Substitutions in a minibinder against a YtkA-like domain

The starting design is a 67-residue minibinder, and its target is a YtkA-like domain-containing protein from Actinomycetota.

Target sequence: MDATLLLSDFAEAVNGKLYVMGGGWNVLFAGGQPVNTSLAILVVVPWDQTNQKHALTIELLTDDGEPVDVGGQQVAVSGDFEVGRPPGVKPGTSMNTPFVWNFNGLVLEPGGYEWKLAIDGEPVTSRAFQVLAAPGAANA

Starting design: MITYFVKSLEEADKIIDEKVKEGKVSKGSYILERFKYTNSSIFAGNKDYPKDIKEGEYYIIVTFYEN

In silico complex, binder last:
């Protein structure tokens, strides 16, 4: 099962479509300051995996592979999904499924990080990014 | 496509059954999602989430392929 994960300033999944604003960055100049970060995801579900429940997890990790915690809780997503078959779709057609999570007020120290997405316990994709010092801190 | 947010599989099944009985939806032609509501201090969510959802509870999303 394939997936694309994009970091963005804001996103929505509405009526089976992704709407992404400010997407494609992997450097964040806001170390120590609250930031808004969105995960825009498109999962491609093969036909023979439709009408089946699939587990989905997303974890925020440091570049050392350690979980990132906020308020004593790991920053993560967990759940499951099942994609149906619309009438008239030719057998063998993969079904695209969008997902979005918006995180506001996330505070990260400068360093390397990675969002890691797994489906049914298997790693599918990841997106690394770096957090650098906020520009305002240099002017203090 | 039309999306519904509910707090239980029972509510999701009720919506699905109603649409199937009305002839608007075929069996197996919808998307079902179930995710845990966590990190509530930083998770913006969706404006359509159940307003009384609490940390650790599940939310359910049903999306229909509209004809």
């Amino acid at each position: 099962m394939d997936a694309t994960l994009l970091l963005s300033d804001f996103a929505e999944a509405v009526n089976g479509k992704l709407y992404v604003m400010g997407g494609g960055w992997n450097v964040l100049f806001a170390g120590g300051q609250p930031v808004n970060t969105s995960l825009a995801i498109l999962v491609v579900v093969p036909w023979d995996q439709t009408n089946q429940k699939h587990a989905l997890t997303i974890e925020l990790l440091t570049d050392d592979g350690e979980p990132v915690d906020v308020g004593g809780q790991q920053v993560a997503v967990s759940g499951d999904f099942e994609v149906g078959r619309p009438p008239g779709v030719k057998p063998g057609t993969s079904m695209n499924t969008p997902f979005v999570w918006n995180f506001n007020g996330l505070v990260l120290e400068p360093g390397g990080y990675e969002w890691k997405l797994a489906i049914d316990g298997e790693p599918v994709t990841s997106r690394a990014f770096q957090v650098l010092a906020a520009p305002g801190a240099a002017n203090a | 496509m039309i999306t519904y947010f509910v707090k239980s599989l029972e509510e999701a099944d009720k919506i699905i059954d109603e649409k199937v009985k009305e002839g608007k939806v075929s069996k197996g032609s919808y998307i079902l999602e179930r995710f845990k509501y966590t990190n509530s201090s930083i998770f913006a969510g969706n404006k359509d989430y159940p307003k009384d959802i609490k940390e650790g509870e599940y939310y359910i999303i049903v999306t229909f392929y509209e004809n």

The binder sits with its second strand paired, backbone to backbone, along target Ser78 to Gly84, and its third along target Asn102 to Asn104. Binder Phe35 rests among target Leu56, Val77, Gly79, Phe99 and Trp101. All structures and binding outcomes here are computational estimates and have not been measured. Each candidate is made from the best design so far, called the parent, and compared with it.

The first candidate changes glutamate 33 to threonine and phenylalanine 35 to leucine. Glu33 lies against target Phe99, and Phe35 occupies the hydrophobic patch beside it. If the binder takes on this pair, its engagement with the target will likely be impaired. No reliable pose emerges. Leucine may fill the patch less well than an aromatic ring, though either substitution could be responsible.

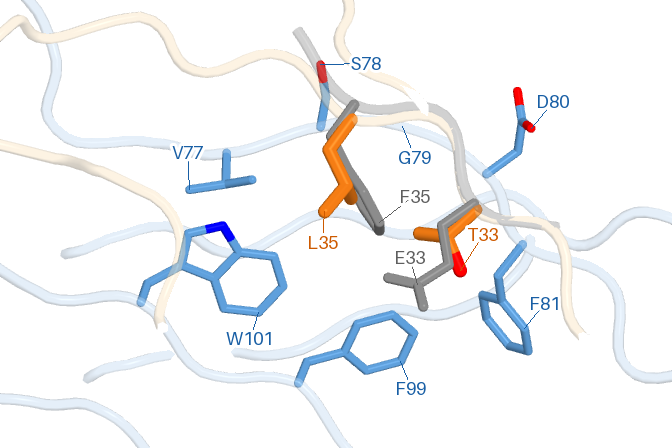
Phenylalanine 35 to leucine and glutamate 33 to threonine near target Val77, Phe99 and Trp101, with old side chains gray, new ones orange and target residues blue. Throughout, dashed lines are the polar contacts of just the one model drawn; the text counts only contacts that most of the models share.

Next come tyrosine 59 to alanine and tyrosine 65 to glutamate. Tyr59 grazes target Trp101, and Tyr65 leans on target Pro86. The binder bearing both is predicted to stick worse than the parent. Its placement is uncertain. Removing these rings plausibly costs packing, at the interface or within the binder.

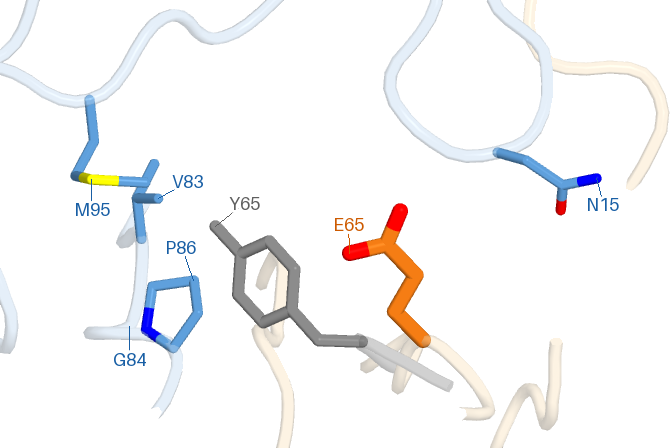
Tyrosine 65 to glutamate, with target Val83, Pro86 and Met95.

Another candidate combines glutamate 33 to methionine, lysine 47 to arginine and tyrosine 65 to alanine. The old residues meet target Phe99, Glu12 (faintly) and Pro86, respectively. The binder is modified through these substitutions, and its predicted affinity falls sharply. It has no dependable pose. Positions 33 and 65 both figure in earlier setbacks, but neither is tested alone.

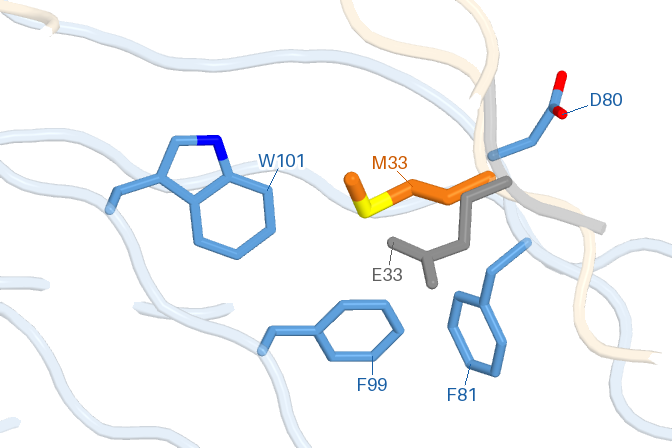
Glutamate 33 to methionine, with target Phe81, Phe99 and Trp101.

Tyrosine 30 to leucine, threonine 38 to alanine and alanine 44 to isoleucine go in together. Tyr30 pairs with the backbone of target Gly84, Thr38 skims target Ala76, and Ala44 pairs with and nestles against target Asn102. With these installed, the design is expected to be an inferior binder. The complex is too uncertain to show contacts that would explain why.

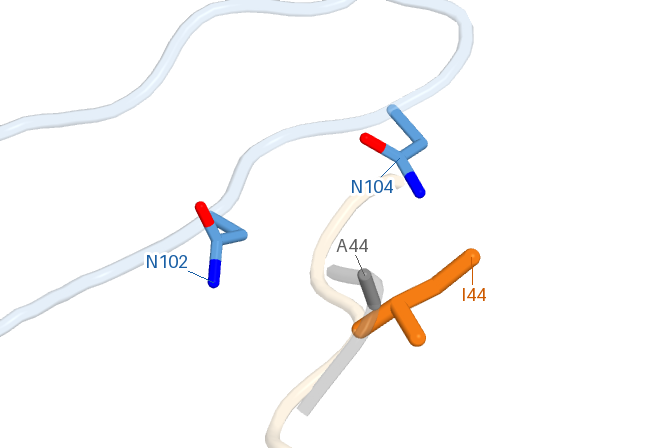
Alanine 44 to isoleucine, with target Asn102 and Asn104.

Asparagine 39 to arginine alters a loop residue that hydrogen-bonds to the backbone of target Gln74 and Ala76. Once this variant is adopted, the binder is predicted to hold the target more loosely. Arg39 only brushes target Gln73, while binder Ile42 leaves target Val70 and binder Ala44 loses its bond to target Asn102. A short amide probably fastens this loop in a way that long arginine cannot.

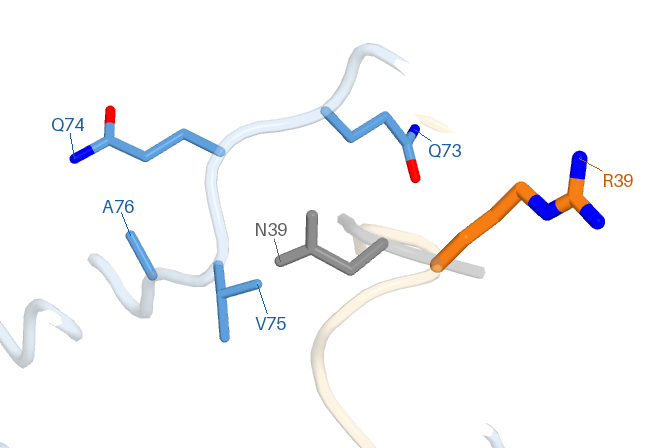
Asparagine 39 to arginine, with target Gln73 through Ala76.

The next candidate carries serine 26 to threonine, glutamate 33 to arginine and arginine 34 to lysine. Ser26 lightly touches target Pro87, and Glu33 meets target Phe99. Arg34 pairs with and salt-bridges to target Asp80, close to the like charge of target Lys53. If the binder takes on all three, its engagement will likely weaken. No trustworthy pose results. Charge reversal at 33 and an altered salt bridge are both possible causes.

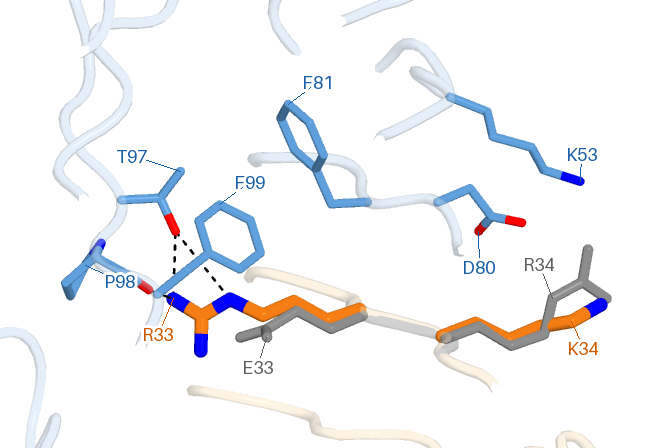
Glutamate 33 to arginine and arginine 34 to lysine, with target Lys53, Asp80 and Phe99.

Phenylalanine 43 to glutamine replaces a third-strand ring lying against target Trp101 and Phe103. The binder bearing it is predicted to stick better than the parent, and becomes the new parent. The pose shifts. Gln43 keeps contact with target Trp101, binder Ser41 reaches target Phe103, and binder Ile42, leaving target Val70, takes over from Ala44 in pairing with target Asn102. Binder Ala44 now meets target Glu12. A slimmer, polar side chain seems to let the strand settle in a different register.

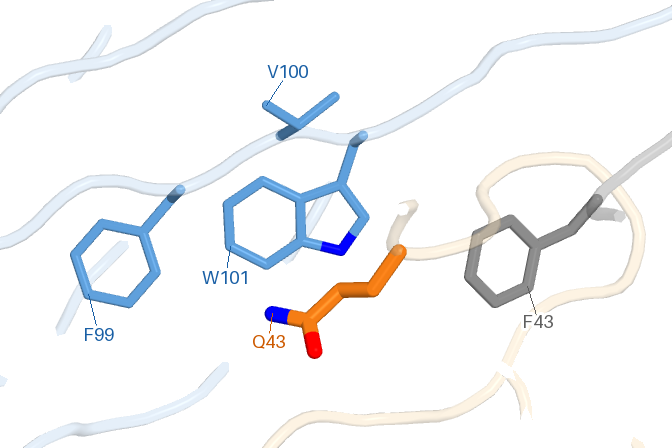
Phenylalanine 43 to glutamine near target Phe99, Val100 and Trp101, with the old binder laid onto the new pose.

Serine 26 to phenylalanine is tried with glutamine 43 to isoleucine. Ser26 grazes target Pro87, and Gln43 rests on target Trp101. Through this pair the binder is modified, and its computed affinity drops steeply. Its position cannot be assigned with confidence. A hydrophobic residue may suit position 43 poorly, but the added bulk at 26 could also be responsible.

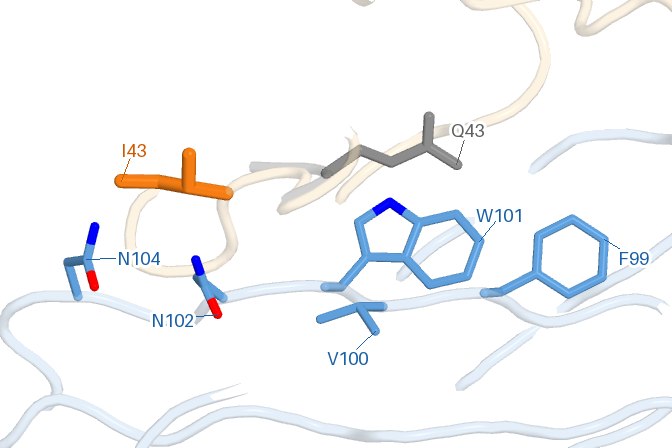
Glutamine 43 to isoleucine near target Trp101, Asn102 and Asn104, with the variant laid onto the parent's pose.

Glutamate 33 to valine and arginine 34 to histidine alter the residues that contact target Phe99 and salt-bridge to target Asp80. With both installed, the design is expected to be a far inferior binder. Val33 still meets target Phe99 and His34 keeps the backbone pairing, but the salt bridge to target Asp80 becomes a hydrogen bond. The third strand also changes partners. Losing the charge pair is a reasonable, unisolated explanation.

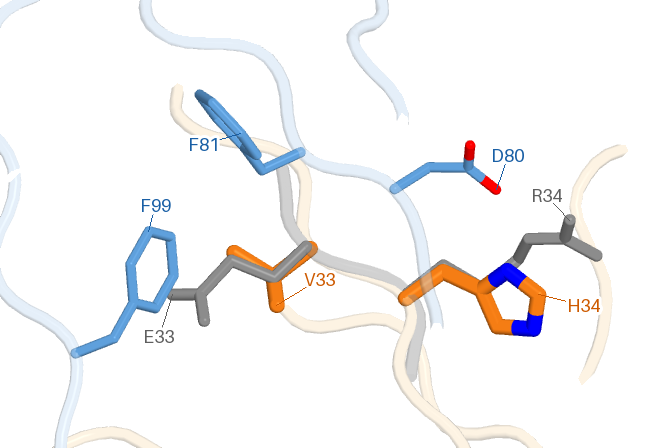
Arginine 34 to histidine and glutamate 33 to valine, with target Asp80, Phe81 and Phe99.

Serine 29 to alanine, alanine 44 to proline and lysine 47 to tyrosine follow. Ser29 skims target Gly84, Arg85 and Pro87; Ala44 touches target Glu12 and pairs with target Val100; Lys47 brushes target Asn102. Once this variant is adopted, the binder is predicted to bind more tightly, so all three carry forward. Ala29 and Pro44 make only light contact, and Tyr47 makes nothing steady. Elsewhere, binder Thr3 bonds to target Asn15, binder Ser41 pairs with target Asn104, and binder Ile42 settles on target Phe103. Proline's rigidity may favor this register, though the credit cannot be divided.

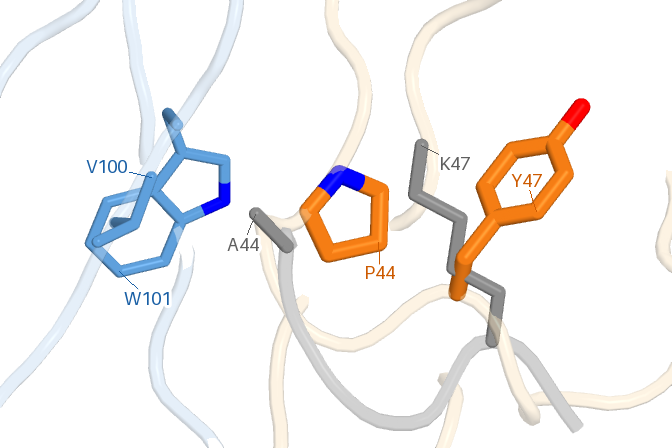
Alanine 44 to proline and lysine 47 to tyrosine near target Val100 and Trp101, with the old binder laid onto the new pose.

Isoleucine 31 to glutamine changes a second-strand residue in light contact with target Glu82, Val83 and Thr97. If the binder takes on this substitution, its engagement will likely be severely impaired. Gln31 no longer reaches target Val83, binder Gly28 loses its bond to target Asn51, and binder Arg34 nears the like-charged target Lys53. The branched, nonpolar isoleucine probably steadies the strand more than its light contacts suggest.

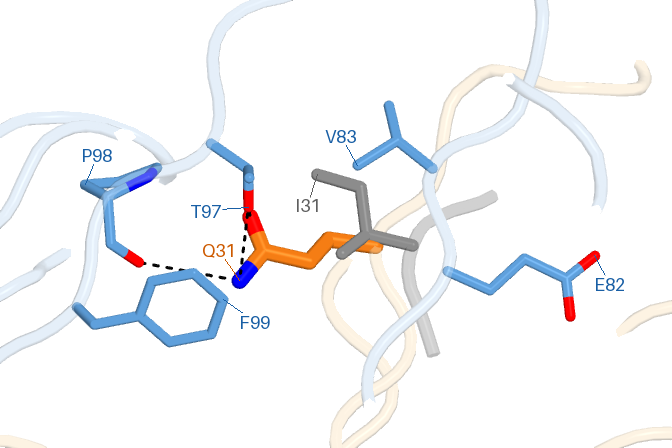
Isoleucine 31 to glutamine, with target Glu82, Val83 and Thr97.

Glutamine 43 to phenylalanine restores the original ring at a position now paired with the backbone of target Asn102. The binder bearing it is predicted to stick worse than the parent. Phe43 keeps the pairing and lies against target Asn102 and Asn104, while binder Gly28 lets go of target Asn51. These amide neighbors presumably suit glutamine better, in keeping with the earlier results at 43.

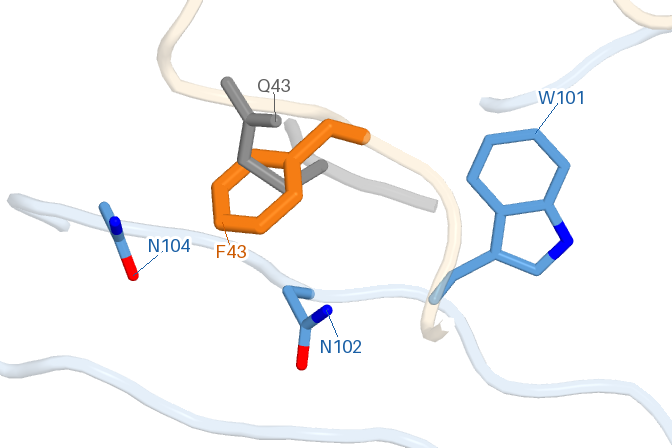
Glutamine 43 to phenylalanine, with target Trp101, Asn102 and Asn104.

Proline 44 to isoleucine replaces a residue that just grazes target Val100, Trp101 and Asn102. The binder is modified through this substitution alone, and its predicted affinity falls greatly. Ile44 finds no lasting contact, and the bonds from binder Thr3, Gly28 and Ser41 to target Asn15, Asn51 and Asn104 disappear. Proline likely contributes by shaping the backbone, and isoleucine may be too bulky here, consistent with its earlier appearance.

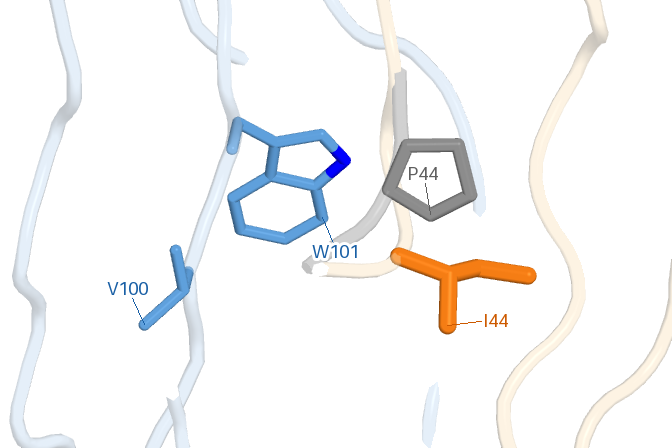
Proline 44 to isoleucine, with target Val100 and Trp101.

Threonine 38 to lysine arrives with aspartate 48 to asparagine. Thr38 rests against target Gln73, and Asp48 has no steady partner on the target. With these installed, the design is expected to be a superior binder, and it becomes the parent. Lys38 hydrogen-bonds to and lies along target Gln74 while pairing with the backbone of target Ala76. Binder Asn39 gains bonds to the backbone of target Val70 and Gln73. Asn48 stays out of regular contact. A better-fastened loop may explain the gain, but removing the charge at 48 could also contribute.

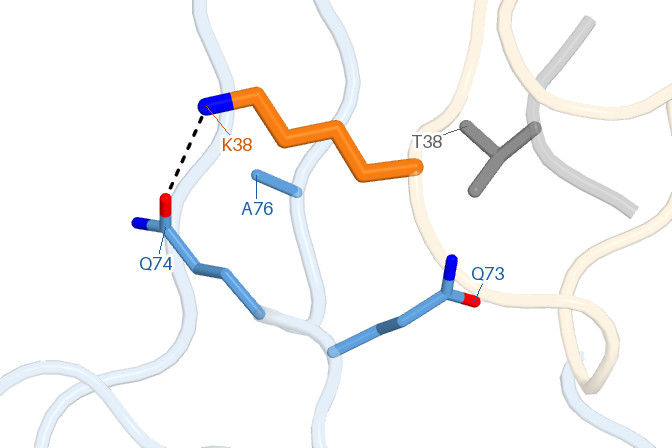
Threonine 38 to lysine, with target Gln73, Gln74 and Ala76.

Lysine 38 to threonine is paired with asparagine 46 to histidine. Lys38 holds target Gln74 and Ala76, while Asn46 skims target Glu12, Ala13 and Val100. Once this variant is adopted, the binder is predicted to bind about as before, and the parent stays. Thr38 bonds to the backbone of target Gln74 and Ala76, and His46 leans on target Ala13. Lysine itself therefore seems dispensable when the loop remains bonded, unless histidine is compensating.

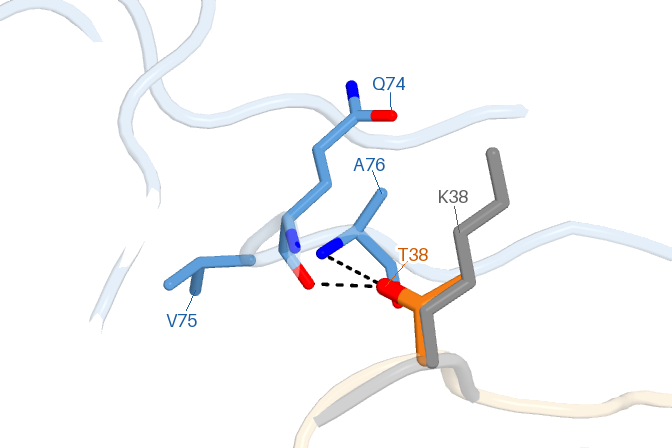
Lysine 38 to threonine, with target Gln74, Val75 and Ala76.

Glutamate 57 to aspartate shortens a loop residue with no consistent target contact. If the binder takes on this substitution, its engagement will likely be greatly impaired. Asp57 has no steady partner either, yet binder Lys38 loses its bonds to target Gln74 and Ala76, and binder Asn39 its bond to target Val70. The effect appears indirect, and the contacts do not reveal how it travels.

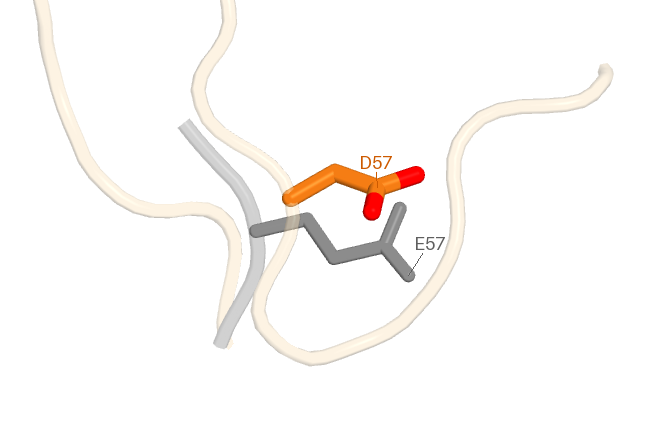
Glutamate 57 to aspartate, with no target residue close enough to be drawn.

Leucine 9 to glutamate, lysine 38 to threonine and serine 41 to phenylalanine are combined. Helix residue Leu9 has no regular target contact, Lys38 holds target Gln74 and Ala76, and Ser41 pairs with target Asn104. The binder bearing these is predicted to stick far worse than the parent. Glu9 brushes target Lys53, and Thr38 only skims target Gln73 and Ala76. Phe41 keeps its pairing and presses on target Val70 and Val75, while binder Asn39 loses its hold on target Val75 and the nearby backbone. Since Thr38 is tolerated in another candidate, crowding by Phe41 or a helix disturbed by Glu9 seems the likelier cause.

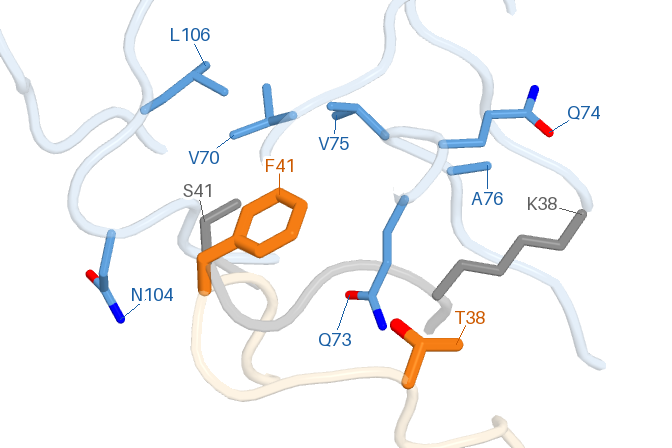
Serine 41 to phenylalanine and lysine 38 to threonine, with target Val70, Gln73, Val75, Ala76 and Asn104.

The best design overall carries serine 29 to alanine, threonine 38 to lysine, phenylalanine 43 to glutamine, alanine 44 to proline, lysine 47 to tyrosine and aspartate 48 to asparagine. It is predicted to bind far better than the start, with a confidently modelled interface.

Final design: MITYFVKSLEEADKIIDEKVKEGKVSKGAYILERFKYKNSSIQPGNYNYPKDIKEGEYYIIVTFYEN

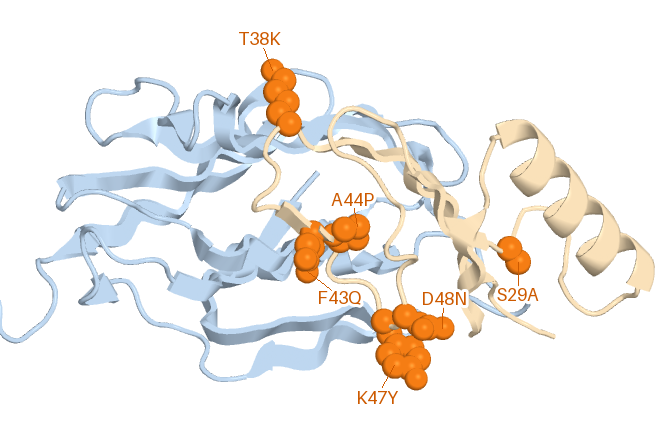
The whole final complex, with the target pale blue, the binder pale orange and side chains that differ from the start as orange spheres.

The predictions favor a binder that pairs with both target strand edges, Ala76 to Gly84 and Val100 to Asn104, and fills the hydrophobic surface between them. Binder Phe35 and Ile42 supply that filling, around target Val77, Phe99, Trp101 and Phe103. On the second strand, the predictions favor nonpolar Ile31 by target Val83, and the best design retains Glu33 by target Phe99 and the Arg34 salt bridge to target Asp80. Binder Tyr47 rests on target Glu12 and Val14, and binder Tyr65 on target Pro86, though none of these retained or peripheral side chains is tested alone.

In the binder's loop and third strand, the predictions favor a short amide at 39, a polar residue at 38 that keeps the loop bonded, glutamine at 43 beside target Asn102 and Asn104, and proline at 44. They disfavor glutamine at 31, arginine at 39, phenylalanine at 43, isoleucine at 44 and possibly bulk at 41. Even shortening Glu57, away from the target, is predicted to cost binding, so residues outside the interface also call for care.